# How antibody side chains fit the active-site face of a thioredoxin

The target is a Clostridiaceae thioredoxin, a small protein that catalyzes thiol–disulfide exchange. The site covers its active-site tryptophan, the start of the following helix and the neighboring loops.

Target: MIPNIYDTDFMKEVLNEEKLVLVDFSAIWCGPCKMVAPILEEIAYENDNVKIVKMDVDVSPFISRKYRINSIPNIKFFKNGRVVDEIIGFVPKRQIEEVINRNLEQYIDEEF

Starting antibody Fv: VH: EVTLKESGPALVKPTQTLTLTCTFSGFSLSNPDVGFGWIRQPPGKALEWLANIRLSGFKNYNPSLKNRLTISKDTSKNQVVLTMTNMDPVDTATYYCARVTEWYFDVWGQGTMVTVSS VL: DIQMTQSPSSLSASVGDRVTITCLASEDIYNFLAWYQQKPGKAPKLLIYAADKLESGVPSRFSGSGSGTDYTLTISSLQPEDFATYYCQQGFNMVVTFGGGTKVEIK

Computed backbone of the complex, before any changes:
Amino acid sequence: MIPNIYDTDFMKEVLNEEKLVLVDFSAIWCGPCKMVAPILEEIAYENDNVKIVKMDVDVSPFISRKYRINSIPNIKFFKNGRVVDEIIGFVPKRQIEEVINRNLEQYIDEEF
Amino acid sequence: EVTLKESGPALVKPTQTLTLTCTFSGFSLSNPDVGFGWIRQPPGKALEWLANIRLSGFKNYNPSLKNRLTISKDTSKNQVVLTMTNMDPVDTATYYCARVTEWYFDVWGQGTMVTVSS
Amino acid sequence: DIQMTQSPSSLSASVGDRVTITCLASEDIYNFLAWYQQKPGKAPKLLIYAADKLESGVPSRFSGSGSGTDYTLTISSLQPEDFATYYCQQGFNMVVTFGGGTKVEIK
Repeated sequence: MIPNIYDTDFMKEVLNEEKLVLVDFSAIWCGPCKMVAPILEEIAYENDNVKIVKMDVDVSPFISRKYRINSIPNIKFFKNGRVVDEIIGFVPKRQIEEVINRNLEQYIDEEF
Repeated sequence: EVTLKESGPALVKPTQTLTLTCTFSGFSLSNPDVGFGWIRQPPGKALEWLANIRLSGFKNYNPSLKNRLTISKDTSKNQVVLTMTNMDPVDTATYYCARVTEWYFDVWGQGTMVTVSS
Repeated sequence: DIQMTQSPSSLSASVGDRVTITCLASEDIYNFLAWYQQKPGKAPKLLIYAADKLESGVPSRFSGSGSGTDYTLTISSLQPEDFATYYCQQGFNMVVTFGGGTKVEIK
């Protein structure tokens, strides 16, 4: 189950996390966000190498404005406290997995 | 009952900035899945969406017009405001305010005609 | 941007006719489609949302169908008050676009 986090959780749950973090920016009025949600639940179940969290742009406006979230759904990819990738709009599961894998592959190379 | 009424100038000169106000009533300010949008219609032509704003202040704009548009709200006055810069005769249209529920527009104002000419 | 192509641009029909209007999206919009009716000099009125859901107070002779890129508005038995222009609208990607409209005229 992907947790909802708020502005006050962002440092702990996203910036200080060692894993690759996917932040799903959404809102209750966003129909396509409801289509993305089950896809992310599947990925979270299948892949222990990523952390996935959800943020509501209406409830957590500070982080949404800081990262200039002007369209939703928006998935931002964080690694070592920085945005490393982004998906704007609805995309199929495979495309999300491709973005995950290229950002996990970079981490593996860096261990040397 | 939700009502919306557009107000603003009927005539604007080219290059001027248009400011339109939508005054609403009968609307619950506690419903987070609702917002307001602006849509225009040139005479005899199709509808064109301009911008939406949610009660939270979240905004989105027609990307072809983004640089010219600003949408804002003042819930203490029951108002939504649209500003459009650098007006041109092609912007002549009826401008509608509408309530957006999720992604569709379920209540519309009567519209206000704006003519852009010298 | 998702383009919405509406056809026909106009049609002539008689009271009692079954009328169909189509709307083609340039990509899948996953039933995020609404239909509006607009009479001359009036604001649009929502008829159908989510492709097939009838707005409260709209007569049951109106129905919507379709999926993917292809959507249809049907008026099962045209009434005198149904002579109007009809617009489709997608809301899938936060960038709202409307079809070009279909004017339904009396034959």

Numbering is sequential along each chain. Antibody residues are labeled heavy-chain or light-chain, and unlabeled ones belong to the target. Initially, the heavy chain lies over Trp29 and Asp58, while the light chain covers Pro32 and Met35. Every structure and binding outcome here comes from computation, with nothing measured experimentally. Each variant is compared with the parent sequence, the best design so far.

## 1. Light-chain F32Y

Light-chain Phe32, in CDR-L1, rests against Gly31, Pro32 and Met35. With tyrosine, computed binding goes up sharply, and this becomes the parent sequence. The ring retains only its Gly31 contact but hydrogen-bonds to Lys34, which probably explains the gain. Elsewhere, heavy-chain Pro32 shifts from Ile28 to Asp58, and heavy-chain Asp33 approaches that same acid.

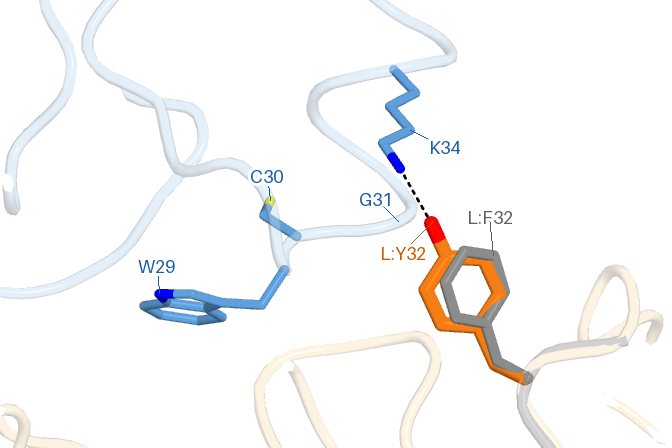
Light-chain F32Y in the new pose, with the old side chain gray, the new one orange, and target Trp29, Cys30, Gly31 and Lys34 blue. Only one of the repeated predictions is pictured each time, with dashes for its possible hydrogen bonds; the discussion ignores those that don't recur across predictions.

## 2. Light-chain M94E

Light-chain Met94, in CDR-L3, sits among Trp29, Ser71 and Ile72. The variant is predicted to bind worse. Glutamate keeps those neighbors and hydrogen-bonds to Ser71 and the Ile72 backbone, but perhaps cannot repay the cost of burying its charge.

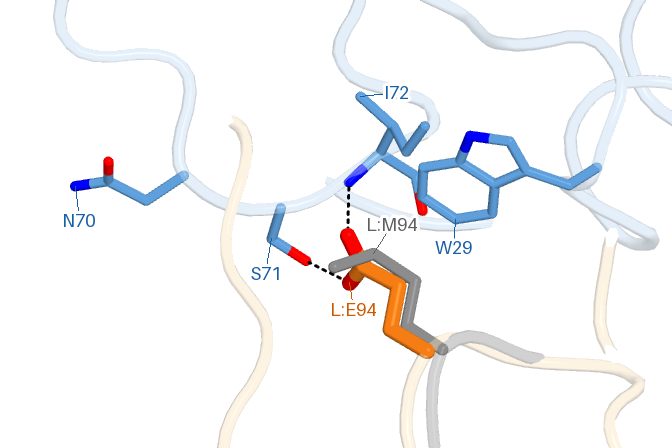
Light-chain M94E beside Trp29, Ser71 and Ile72.

## 3. Light-chain N93V

Light-chain Asn93, in CDR-L3, only grazes Pro32. Valine is predicted to impair binding severely. It has no persistent target contact, and heavy-chain Pro32 and heavy-chain Asp33 leave Asp58. The asparagine may support a loop shape that orients the antibody.

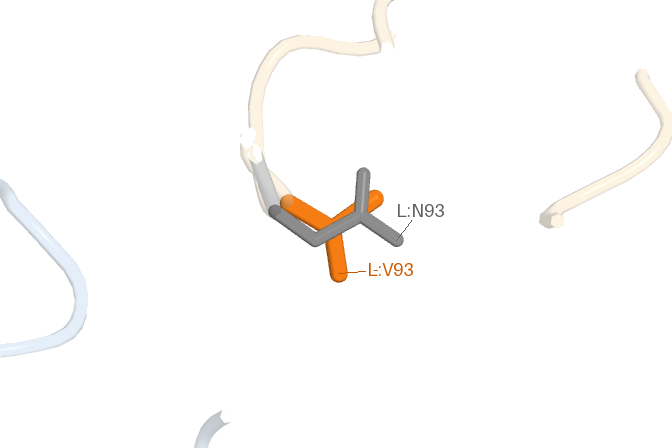
Light-chain N93V in the new pose, with no target residue close enough to draw.

## 4. Heavy-chain F58L

Heavy-chain Phe58, in CDR-H2, nestles among Trp29, Val57, Asn70 and Ile72. This variant is expected to be a much weaker binder. It cannot be placed reliably on the target, plausibly because leucine fills less of this largely nonpolar hollow.

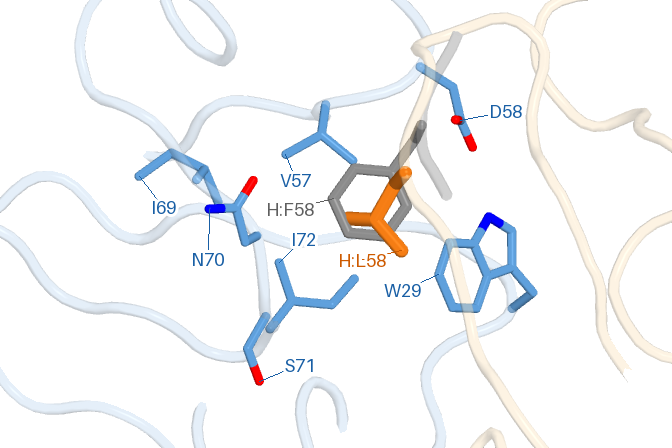
Heavy-chain F58L among Trp29, Val57, Asn70 and Ile72.

## 5. Light-chain F92L

Light-chain Phe92, in CDR-L3, covers Gly31, Pro32 and Met35, and its backbone hydrogen-bonds to that of Gly31. Computed binding goes down steeply, and the complex is left uncertain. Leucine has the same backbone groups, so the likely loss is the flat ring against the helix.

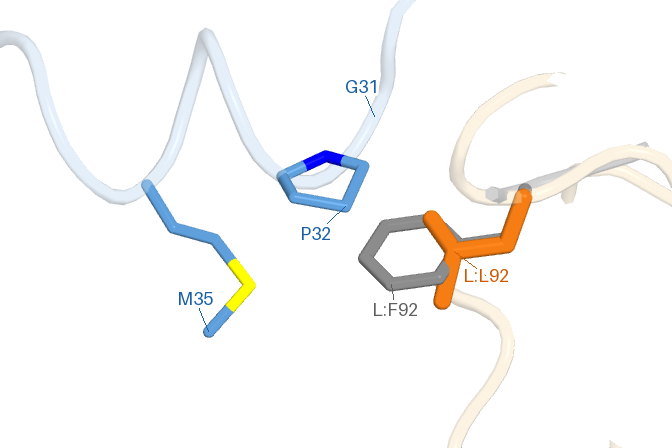
Light-chain F92L overlaid on the parent pose, near Gly31, Pro32 and Met35.

## 6. Light-chain Y32E

Light-chain Tyr32 touches Gly31 and hydrogen-bonds to Lys34. Glutamate gives a far poorer predicted binder, with no dependable placement. Although an acid could pair with lysine, this position seems to need the aromatic ring too.

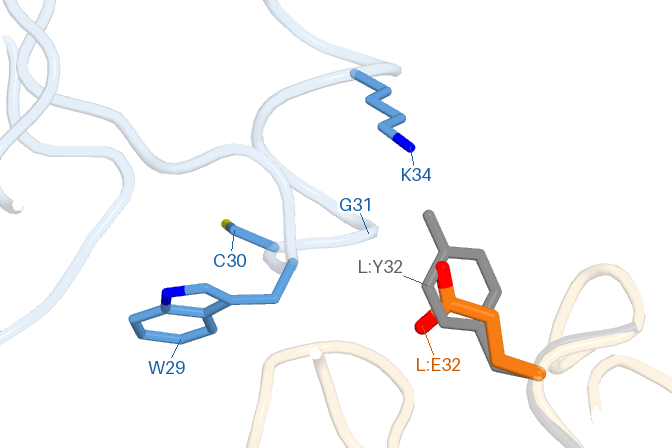
Light-chain Y32E overlaid on the parent pose, near Gly31 and Lys34.

## 7. Light-chain N93F

Phenylalanine replaces light-chain Asn93 at its glancing contact with Pro32. The variant is predicted to bind much worse, and its orientation is unresolved. Together with valine, this suggests the loop tolerates hydrophobic replacements poorly here.

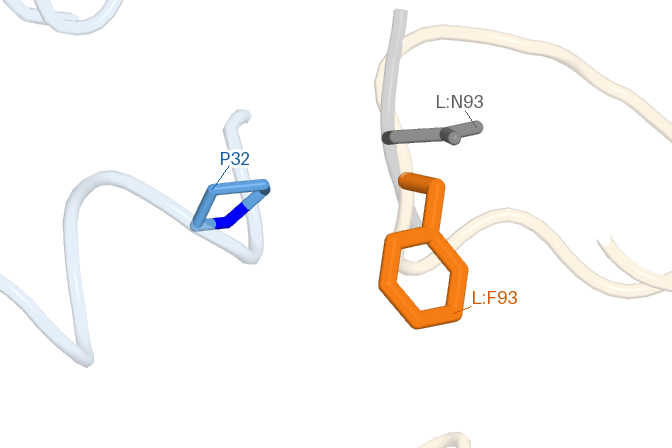
Light-chain N93F beside Pro32.

## 8. Heavy-chain R54L

Heavy-chain Arg54, in CDR-H2, lies against Trp29 and Asp58. Leucine is predicted to impair binding greatly, and no reliable complex emerges. Arginine probably suits both neighbors, offering a flat group to the indole and positive charge near the acid.

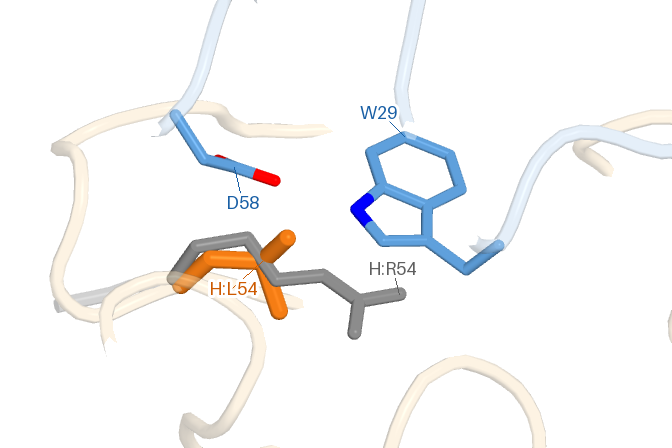
Heavy-chain R54L overlaid on the parent pose, near Trp29 and Asp58.

## 9. Heavy-chain S56W

Heavy-chain Ser56, in CDR-H2, hydrogen-bonds to Asp58. With tryptophan, the antibody is expected to be a far weaker binder. Its placement is uncertain, but losing the hydroxyl and crowding the surface are both plausible causes.

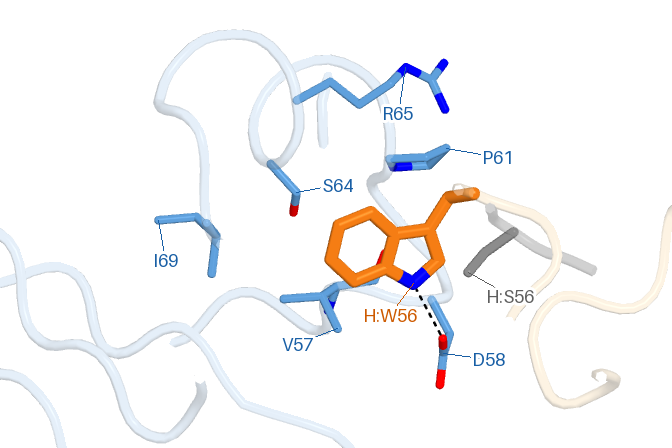
Heavy-chain S56W near Asp58, Pro61 and Arg65.

## 10. Heavy-chain T101P

Heavy-chain Thr101, in CDR-H3, makes no lasting contact with the target. Proline is predicted to improve binding and joins light-chain F32Y in the parent sequence. The contacts are unchanged and do not explain this, though proline may restrict the loop to a useful shape.

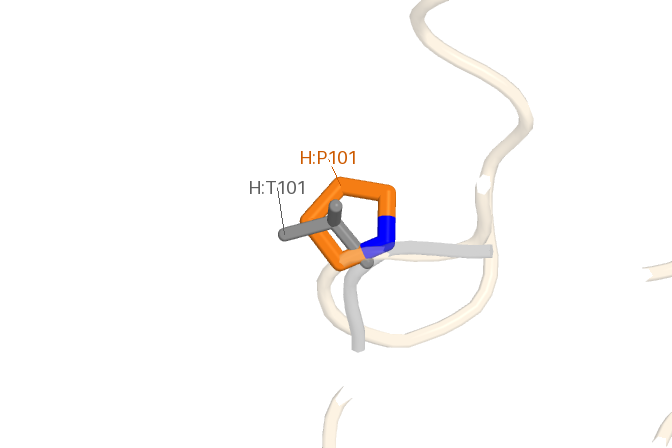
Heavy-chain T101P, with no target residue within drawing range.

## 11. Heavy-chain R54I

Isoleucine takes the place of heavy-chain Arg54 beside Trp29 and Asp58. Computed binding goes down sharply, without a trustworthy pose. Like leucine, it offers no charge to complement Asp58, which may be their shared problem.

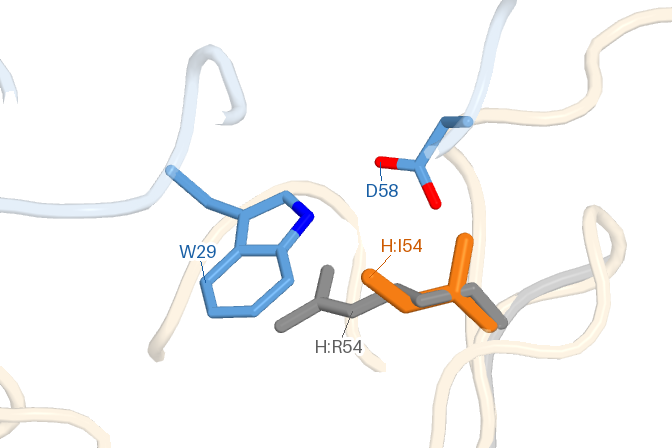
Heavy-chain R54I overlaid on the parent pose, near Trp29 and Asp58.

## 12. Heavy-chain F58Q

Glutamine replaces heavy-chain Phe58 amid Trp29, Val57, Asn70 and Ile72. The result is a much poorer predicted binder with no settled orientation. Neither an amide nor leucine stands in for the ring, suggesting that both its breadth and its nonpolar surface matter.

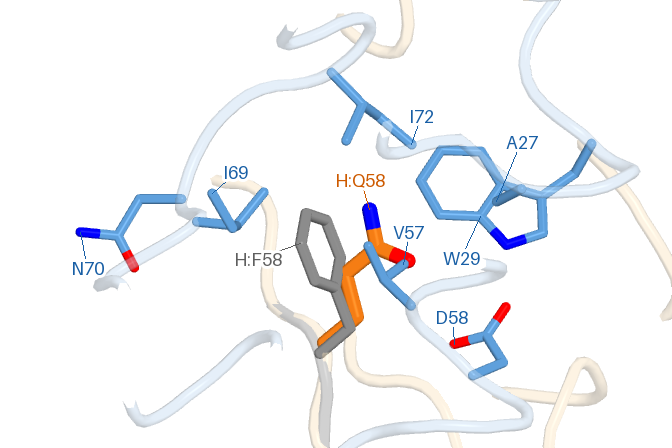
Heavy-chain F58Q overlaid on the parent pose, among Trp29, Val57, Asn70 and Ile72.

## 13. Heavy-chain W103L

Heavy-chain Trp103, in CDR-H3, just brushes Trp29. The variant is predicted to bind far worse. Leucine contacts Trp29 and Pro32, but Asp58 loses its packing against heavy-chain positions 32, 33 and 54. The bulky tryptophan may prop the antibody at an angle that engages Asp58.

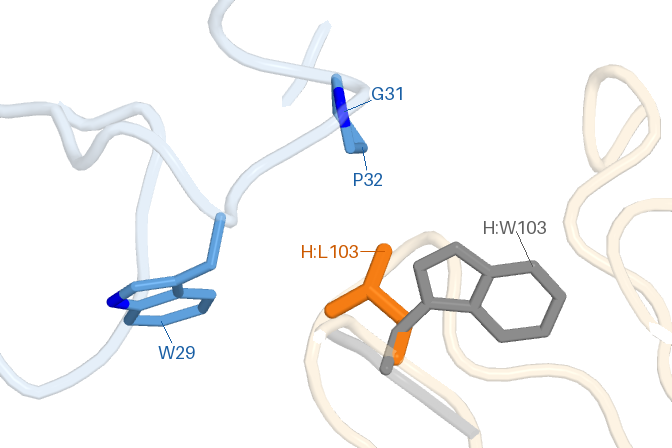
Heavy-chain W103L in the new pose, near Trp29, Gly31 and Pro32.

## 14. Heavy-chain R54Y

Heavy-chain Arg54, against Trp29 and Asp58, now becomes aromatic. The edit is predicted to impair binding severely, leaving the geometry in doubt. A flat ring apparently does not suffice, which again points to arginine's charge and reach.

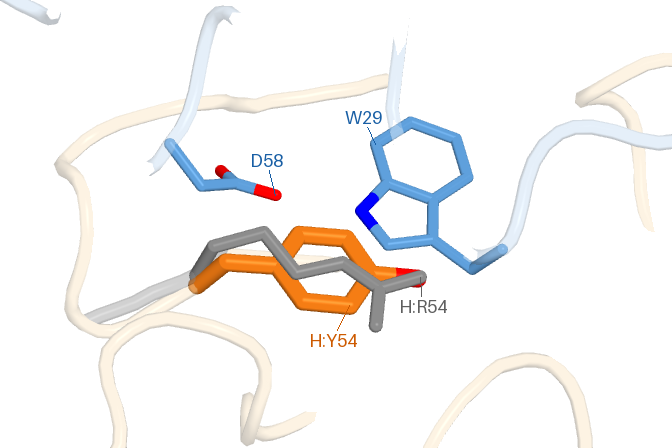
Heavy-chain R54Y overlaid on the parent pose, near Trp29 and Asp58.

## 15. Light-chain F92Y

This edit adds a hydroxyl to light-chain Phe92, the ring over Gly31, Pro32 and Met35. Computed binding goes down. Tyrosine preserves the backbone hydrogen bond and the Gly31 and Pro32 contacts but loses Met35, perhaps because its polar tip suits methionine poorly.

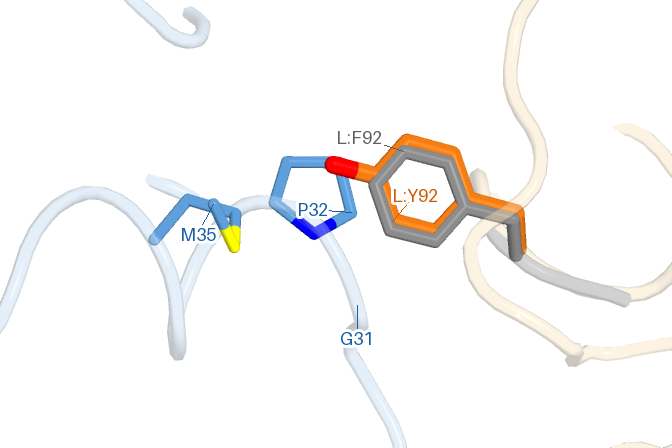
Light-chain F92Y beside Gly31, Pro32 and Met35.

## 16. Heavy-chain D33S

Heavy-chain Asp33, in CDR-H1, touches Ile28 and Asp58. The serine variant is expected to be a stronger binder and becomes the parent sequence. Serine keeps both contacts and hydrogen-bonds to Asp58, probably replacing repulsion between acids with a favorable pairing.

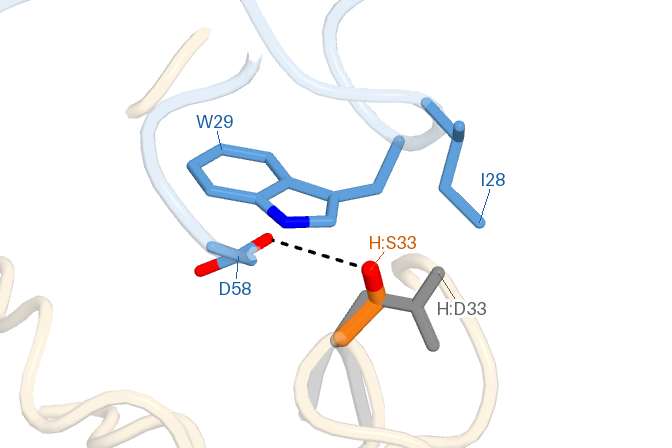
Heavy-chain D33S beside Ile28, Trp29 and Asp58.

## 17. Heavy-chain V34L

Heavy-chain Val34, in CDR-H1, has no consistent target partner. Computed binding stays about level, so the parent sequence is retained. Leucine also stays clear of the target, which presumably makes this conservative swap harmless.

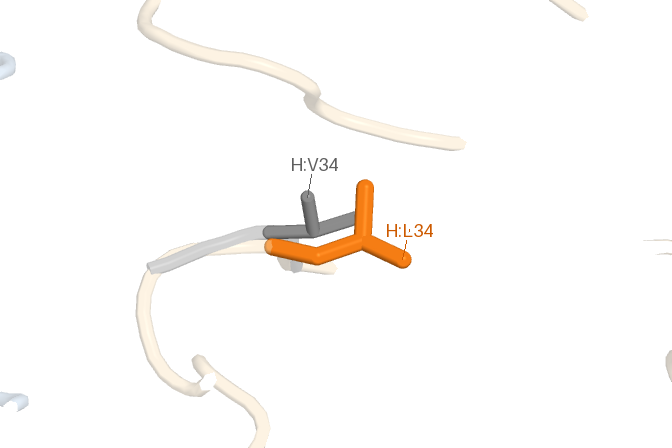
Heavy-chain V34L, with no target residue near enough to show.

## 18. Heavy-chain G57D

Heavy-chain Gly57, in CDR-H2, skims Arg65. The variant is predicted to bind about as well, and the edit is not kept. Aspartate forms no lasting target contact, so the nearby positive charge apparently offers it little.

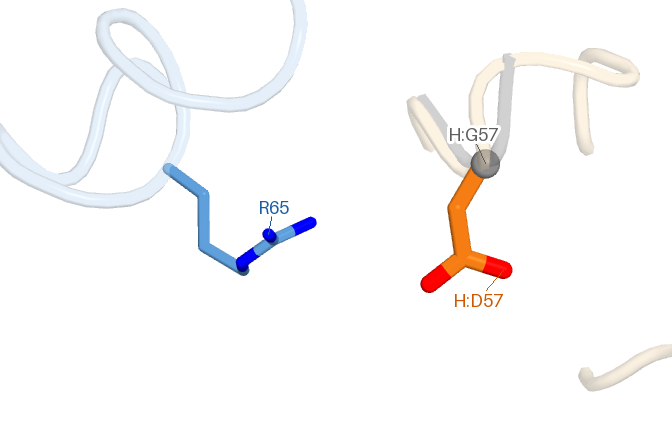
Heavy-chain G57D near Arg65.

## The best design and what the target favors

The best design combines light-chain F32Y with heavy-chain D33S/T101P. It is predicted to bind far better than the start, with a confidently modelled interface.

Final sequence: VH: EVTLKESGPALVKPTQTLTLTCTFSGFSLSNPSVGFGWIRQPPGKALEWLANIRLSGFKNYNPSLKNRLTISKDTSKNQVVLTMTNMDPVDTATYYCARVPEWYFDVWGQGTMVTVSS VL: DIQMTQSPSSLSASVGDRVTITCLASEDIYNYLAWYQQKPGKAPKLLIYAADKLESGVPSRFSGSGSGTDYTLTISSLQPEDFATYYCQQGFNMVVTFGGGTKVEIK

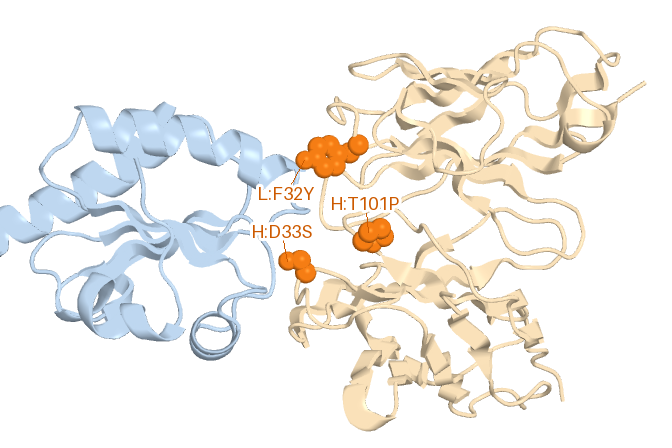
The final complex, with the target pale blue, the antibody pale orange and side chains that differ from the start as orange spheres.

The predictions favor nonpolar packing around Trp29 and Ile72, supplied by the broad ring of heavy-chain Phe58 and the uncharged light-chain Met94. At the helix they favor aromatics: light-chain Phe92 over Pro32 and Met35, and light-chain Tyr32 with a hydroxyl for Lys34. Around Asp58, they favor small hydrogen-bond donors at heavy-chain positions 33 and 56, alongside the positive heavy-chain Arg54.

Light-chain Asn93, heavy-chain Pro101 and heavy-chain Trp103 are also preferred despite little or no direct contact, possibly because they shape the loops. The predictions argue against an acid facing Asp58 or tucked beside Ile72, against bulk at heavy-chain position 56, and against trading the interface rings for nonaromatic side chains.